A lone tryptophan sits on a short helix of an acyl carrier protein from Fulvivirga, beside a stretch of hydrophobic surface edged with acidic residues. That surface is the target for a 94-residue helical minibinder. Every structure and binding outcome here is a computed prediction, with nothing measured.

The target sequence: MVKPKSQGEIIVFLQKVIAEETKLPYSDVDENLGLHQFGLDSISSVYLLEKVENYYGITISPLYFWDYPTIRLLATQIFKENFQQQ

The starting binder: SVKVEDVDLEELLEAYEREIDRMKDKERARLHRRLLREFRENPSFLEIFVEAAIRALRELGIEPTEENIVDMFAAPGSRGRRLFQLVAELKARR

This is the structural model for those sequences.
């Protein structure tokens, strides 16, 4: 299981998975755009979340997609809650 | 009466679970079951999805019956994307 050193690594991972899932060029997967702007639906968002969970060995609520609605916000929250010592 | 408060949410979720059980794509079904669990644990979030589904159905000229709301929850493609967008818009206002 991979331990990210920063939220930036999670941002890159999310951008890569979203680009593959949506068939968008990586450059179009802007970390500051709303997740709904990439053509995701509720189920593809759960699928994306499960890829993150499996890669990092963590559990994340699907509600995060709506509470943290950009890649940057989502990655920051995931890193803060699961990998940043508090 | 076609408002969130007119919808029996517990009956709606039972209908959604039955629809999931009929899905032939087992990976899709598993993902929907995870979403179903979140709805059961977070009723206020379910209400946002129901409101979004009613709006999406109204855009399509389809009556928001229980069956049609469940179909919207389960819909792939452009309908699923539209539902997700409407949920995001409604969540942002709350």
């Amino acid at each position: 299981m991979v331990k990210p050193k920063s939220q930036g690594e999670i941002i890159v991972f999310l951008q890569k998975v979203i680009a593959e899932e949506t068939k968008l060029p990586y450059s179009d997967v802007d970390e500051n755009l709303g997740l709904h702007q990439f053509g995701l639906d509720s189920i593809s968002s759960v699928y994306l979340l499960e890829k993150v969970e499996n890669y990092y060995g963590i559990t994340i609520s699907p509600l995060y997609f709506w509470d943290y609605p950009t890649i940057r916000l989502l990655a920051t929250q995931i890193f803060k809650e699961n990998f940043q010592q508090q | 009466s076609v408002k969130v408060e007119d919808v029996d949410l517990e009956e709606l979720l039972e209908a959604y679970e039955r629809e999931i059980d009929r899905m032939k794509d087992k990976e899709r079904a598993r993902l929907h079951r995870r979403l179903l669990r979140e709805f059961r644990e977070n009723p206020s979030f379910l209400e946002i999805f129901v409101e979004a589904a009613i709006r999406a159905l109204r855009e399509l000229g389809i009556e928001p019956t229980e069956e049609n709301i469940v179909d919207m929850f389960a819909a792939p493609g452009s309908r699923g994307r539209r539902l997700f967008q409407l949920v995001a818009e409604l969540k942002a206002r709350r």

Each round makes substitutions in the working design, the best binder so far.

Assuming the binder acquires R34W and E38V in round one, the complex is predicted to be far less stable. Binder Arg34 forms salt bridges with the target's Glu50 and Glu53 and hydrogen-bonds to its Ile60 backbone, while binder Glu38 hydrogen-bonds to target Ser61. The hydrophobic pair yields no reliable placement on the target, plausibly because it cannot replace this polar network.

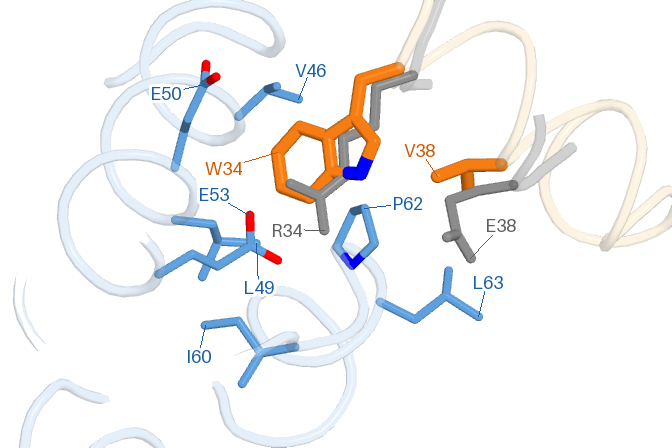
R34W and E38V near target Glu50, Glu53 and Pro62, with old side chains gray, new ones orange and target residues blue. Each close-up shows one of several predicted models, with close polar atoms joined by dashes; the text follows the consensus of the predictions, so the two can differ.

In round two, R28L and F84R severely compromise predicted affinity. Binder Phe84 nestles among target Leu35, His36, Leu40, Asp41, Ser45 and Trp66. Arginine hydrogen-bonds to Ser45 but leaves His36 and Asp41, and its charge may suit this partly greasy pocket poorly. Binder position 28 only grazes target Ile43 either way.

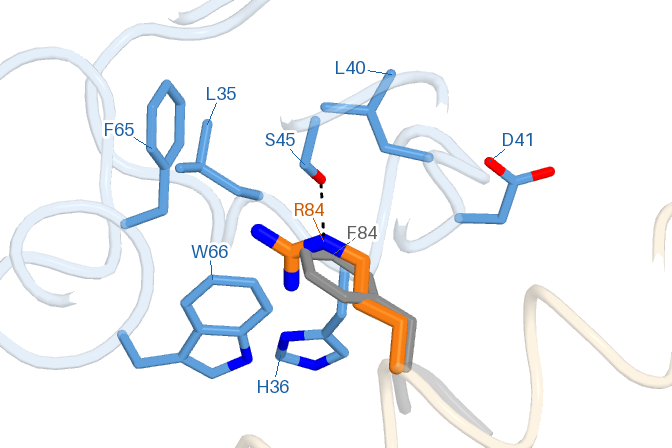
F84R among target Leu35, Leu40, Ser45 and Trp66.

With L31R and S78E, the modelled association seems to deteriorate. Binder Arg31 keeps leucine's contacts with target Ile43, Val46 and Tyr47 and adds a salt bridge to Glu50, which may not repay putting charge on a hydrophobic patch. Position 78 makes no lasting contact before or after.

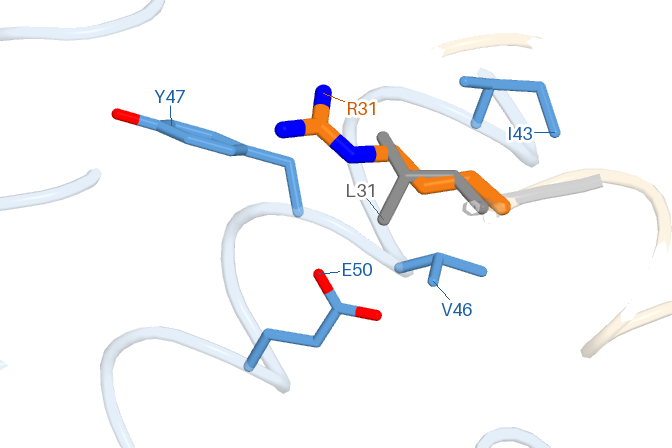
L31R beside target Ile43, Val46, Tyr47 and Glu50.

Given L31I and N42D, the complex is expected to be much less stable. Isoleucine touches the same residues as leucine, but binder Asp42 hardly reaches target Leu63, where asparagine rested, and binder Glu38 loses its hydrogen bond. A carboxylate may be a poor neighbour for that leucine.

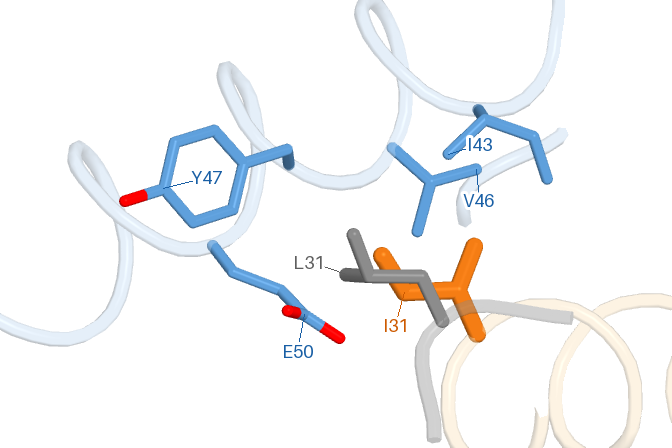
L31I facing target Ile43, Val46 and Tyr47.

The F45M and F49Y substitutions boost predicted affinity in round five, and both enter the working design. Flexible Met45 preserves the binder's packing against target Leu63 and Trp66. Binder Tyr49 gives up Trp66 but adds a hydrogen bond to target Ser42, which phenylalanine only touched, and binder Ala88 now meets Trp66. The new bond is a plausible contributor, though neither substitution is tested alone.

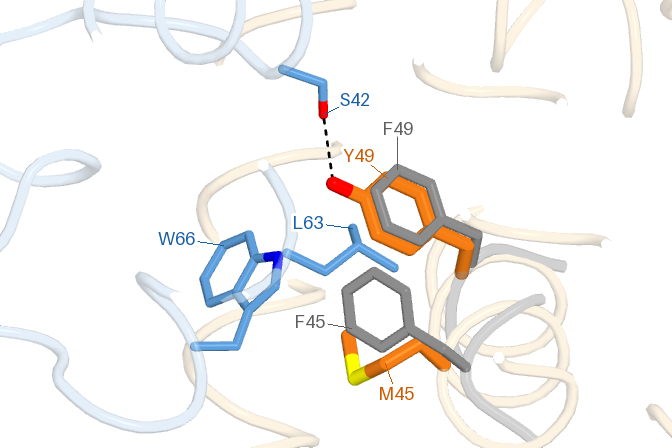
F45M and F49Y with target Ser42, Leu63 and Trp66.

With H32V and F84Y, the computed association deteriorates sharply. Valine, like histidine, lies against target Ile43. Tyrosine at 84 loses target Leu35 and Phe65, suggesting that even an added hydroxyl may unseat the ring.

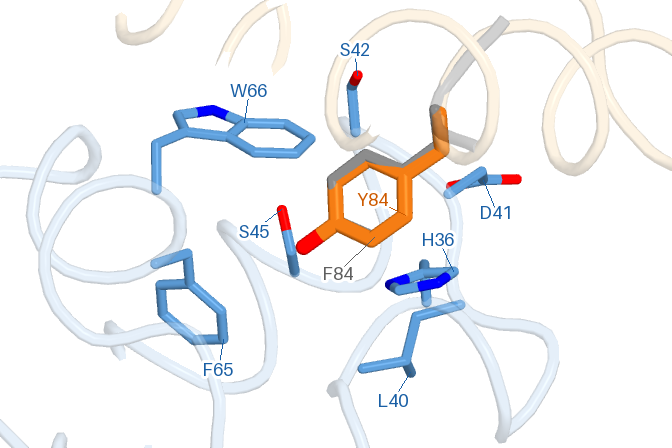
F84Y amid target His36, Leu40, Asp41 and Phe65.

If the binder takes on R30E and M45R, the predicted complex is far less stable, with no trustworthy arrangement. Binder Arg30 pairs with target Glu50, which glutamate would repel, and Met45 rests on target Leu63 and Trp66, an awkward home for a charge. Either change could be responsible.

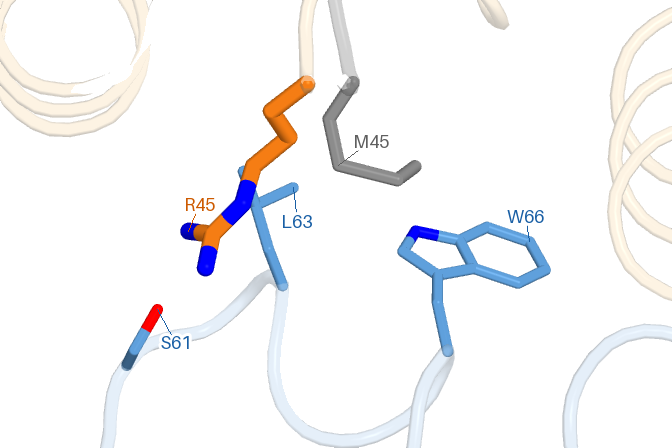
M45R laid onto the earlier design's pose, near target Ser61, Leu63 and Trp66.

In round eight, I48T and Q85R raise modelled affinity, and both are kept. Binder Thr48 settles against target Trp66, where isoleucine had no steady contact, and Arg85 leans on target His36, which glutamine only brushed. Nearby, binder Met45 reaches target Phe65, Tyr49 regains Trp66, and Lys91 hydrogen-bonds to the Trp66 backbone. These gains apparently outweigh binder Phe84 leaving target Ser45 and Trp66, and Glu38 leaving Leu63.

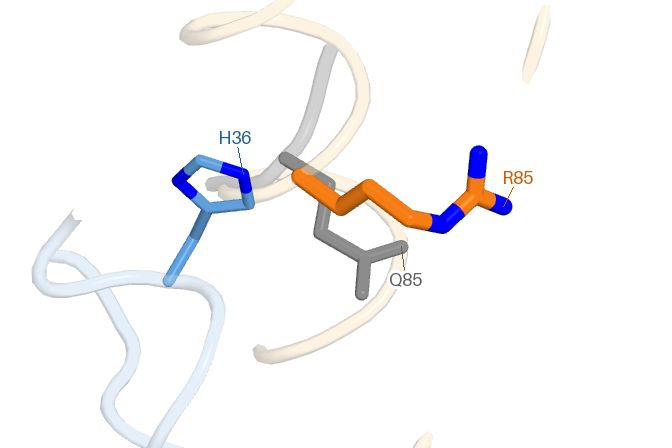
Q85R next to target His36.

With L31M and L35F, predicted binding seems to weaken greatly. Methionine retains leucine's partners. Binder Leu35 only skims the target, whereas phenylalanine presses on its Ser42, Val46, Pro62 and Leu63. The ring may crowd its neighbours, since binder Arg34 stops packing against target Val46 and Glu50, and Met45 loses Phe65.

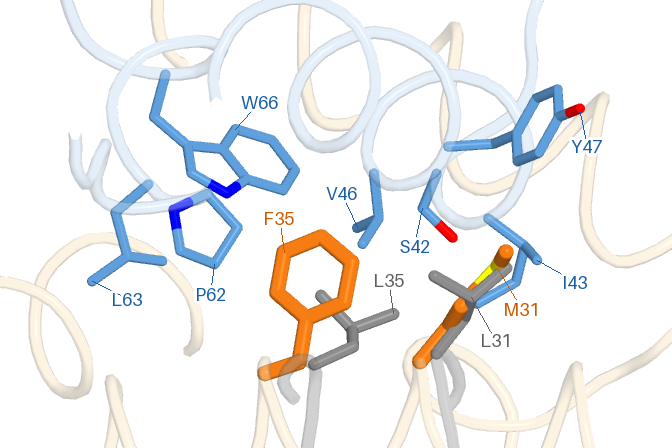
L31M and L35F against target Ile43, Val46, Pro62 and Leu63.

Assuming the binder acquires R81N and F84N, the complex is expected to be far less stable. Binder Arg81 covers target Gly39, and Phe84 fills the adjacent pocket. Short, polar asparagines probably do neither job, and no convincing bound structure emerges.

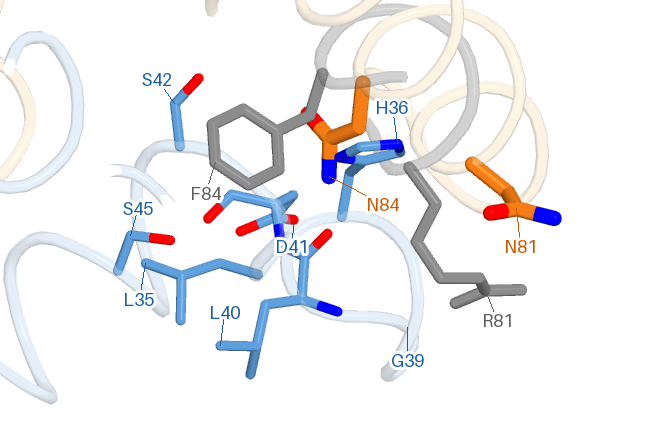
F84N and R81N laid onto the earlier design's pose, by target Leu35, His36, Gly39 and Leu40.

The L35E and R85K substitutions badly compromise computed affinity, again leaving the binder's placement uncertain. Glutamate would bring charge to where binder Leu35 brushes target Ser42, Ile43 and Phe65, a largely hydrophobic spot. Lysine keeps Arg85's charge but lacks its flat end, which may suit target His36.

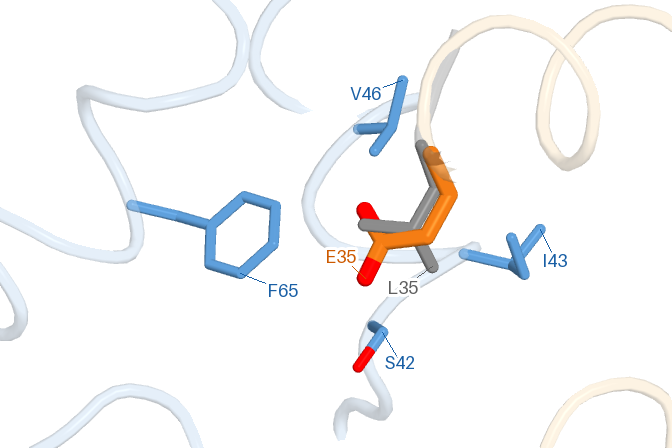
L35E laid onto the earlier design's pose, near target Ile43, Val46 and Phe65.

With S44E and V87A in round twelve, the modelled association seems to improve, and both join the working design. Binder position 44 has no steady contact in either form, alanine touches target Trp66 as valine did, and binder Arg34 loses its hydrogen bond to target Ile60. The contacts do not explain the gain.

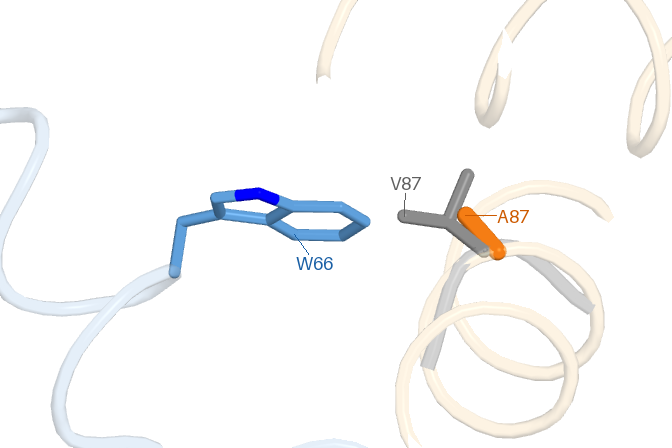
V87A beside target Trp66.

Given R28Y and E89L, the complex is predicted to be much less stable. Binder Tyr28 finds target Ile43, where arginine made no lasting contact, while Leu89 drops glutamate's faint touch on target His36. The cost may be indirect: binder Leu35 and Met45 both leave target Phe65, and Lys91 loses its backbone hydrogen bond, though it gains a salt bridge to target Asp67.

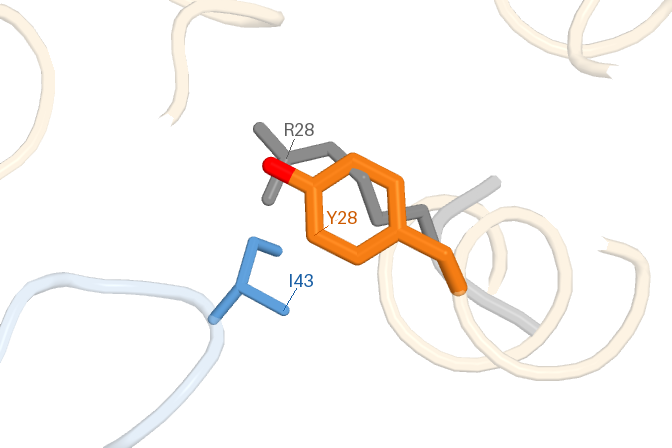
R28Y alongside target Ile43.

The L35Q and F84L substitutions cut predicted affinity steeply. Binder Gln35 keeps target Ile43 but loses Phe65, and Leu84 retains only target Leu40 and Asp41 from the ring's pocket. Hydrophobicity alone seems insufficient at 84, although the polar glutamine may share the blame.

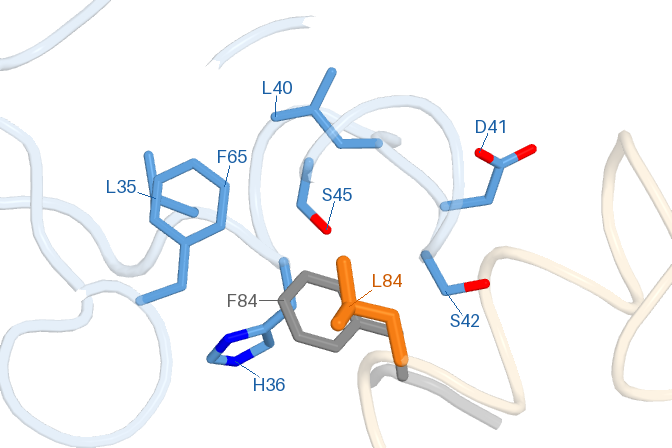
F84L among target Leu35, His36, Leu40, Asp41 and Phe65.

With A87V and K91R, the computed association deteriorates markedly. Both binder positions still touch target Trp66, but Arg91 trades lysine's hydrogen bond to that residue's backbone for a salt bridge with target Asp67. Binder Leu35 also loses target Phe65. The bulkier pair may disturb a close fit.

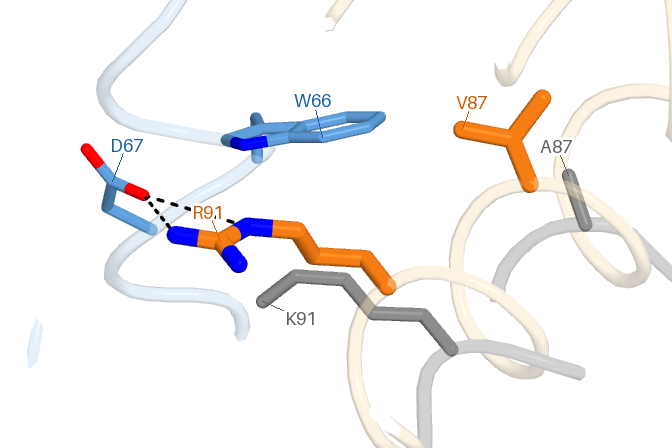
K91R and A87V by target Trp66 and Asp67.

If the binder takes on H32L and M45L, the modelled complex is far less stable. Position 32 stays on target Ile43, but Leu45 keeps only target Trp66, losing Leu63 and Phe65. Binder Leu35 and Thr48 also slip off Phe65 and Trp66, respectively. Branched leucine may lack the reach of methionine or the original phenylalanine.

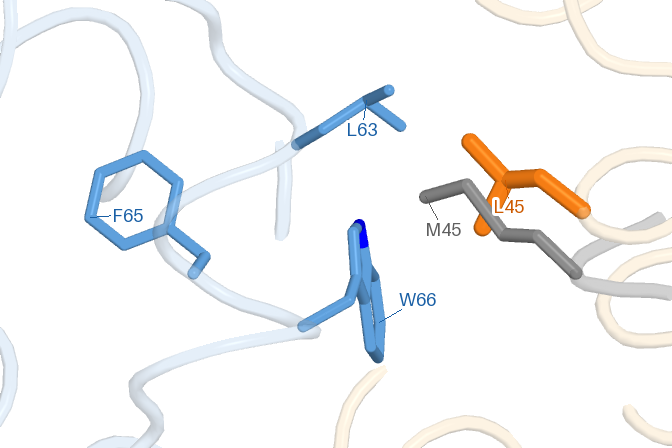
M45L facing target Leu63, Phe65 and Trp66.

The best design overall comes from round twelve. It carries S44E, F45M, I48T, F49Y, Q85R and V87A, and is predicted to bind far better than the start, with a confidently modelled interface.

Its sequence: SVKVEDVDLEELLEAYEREIDRMKDKERARLHRRLLREFRENPEMLETYVEAAIRALRELGIEPTEENIVDMFAAPGSRGRRLFRLAAELKARR

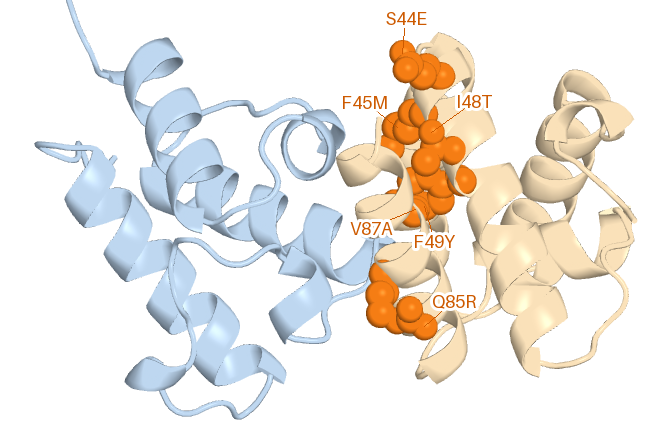
The whole final complex, with the target pale blue, the binder pale orange and side chains that differ from the start as orange spheres.

So what does this target want? Because substitutions come in pairs, preferences at single positions are inferences. The predictions favor phenylalanine at binder position 84, in the pocket around target Leu35, His36, Leu40 and Phe65; every round that replaces it fares far worse. They favor leucines at 31 and 35 over the hydrophobic patch around target Ile43, and a long, flexible methionine at 45 across target Leu63, Phe65 and Trp66. Around Trp66, they favor the binder's small Thr48 and Ala87, with Lys91 reaching the target backbone.

For the polar contacts, the predictions favor binder arginines at 30 and 34 facing the acidic edge formed by target Glu50 and Glu53, another at 85 against target His36, and tyrosine at 49 to hydrogen-bond with target Ser42. They argue against stripping out the salt bridges, putting charge on the hydrophobic patches, or adding bulk at 35, where new contacts come at the expense of existing ones.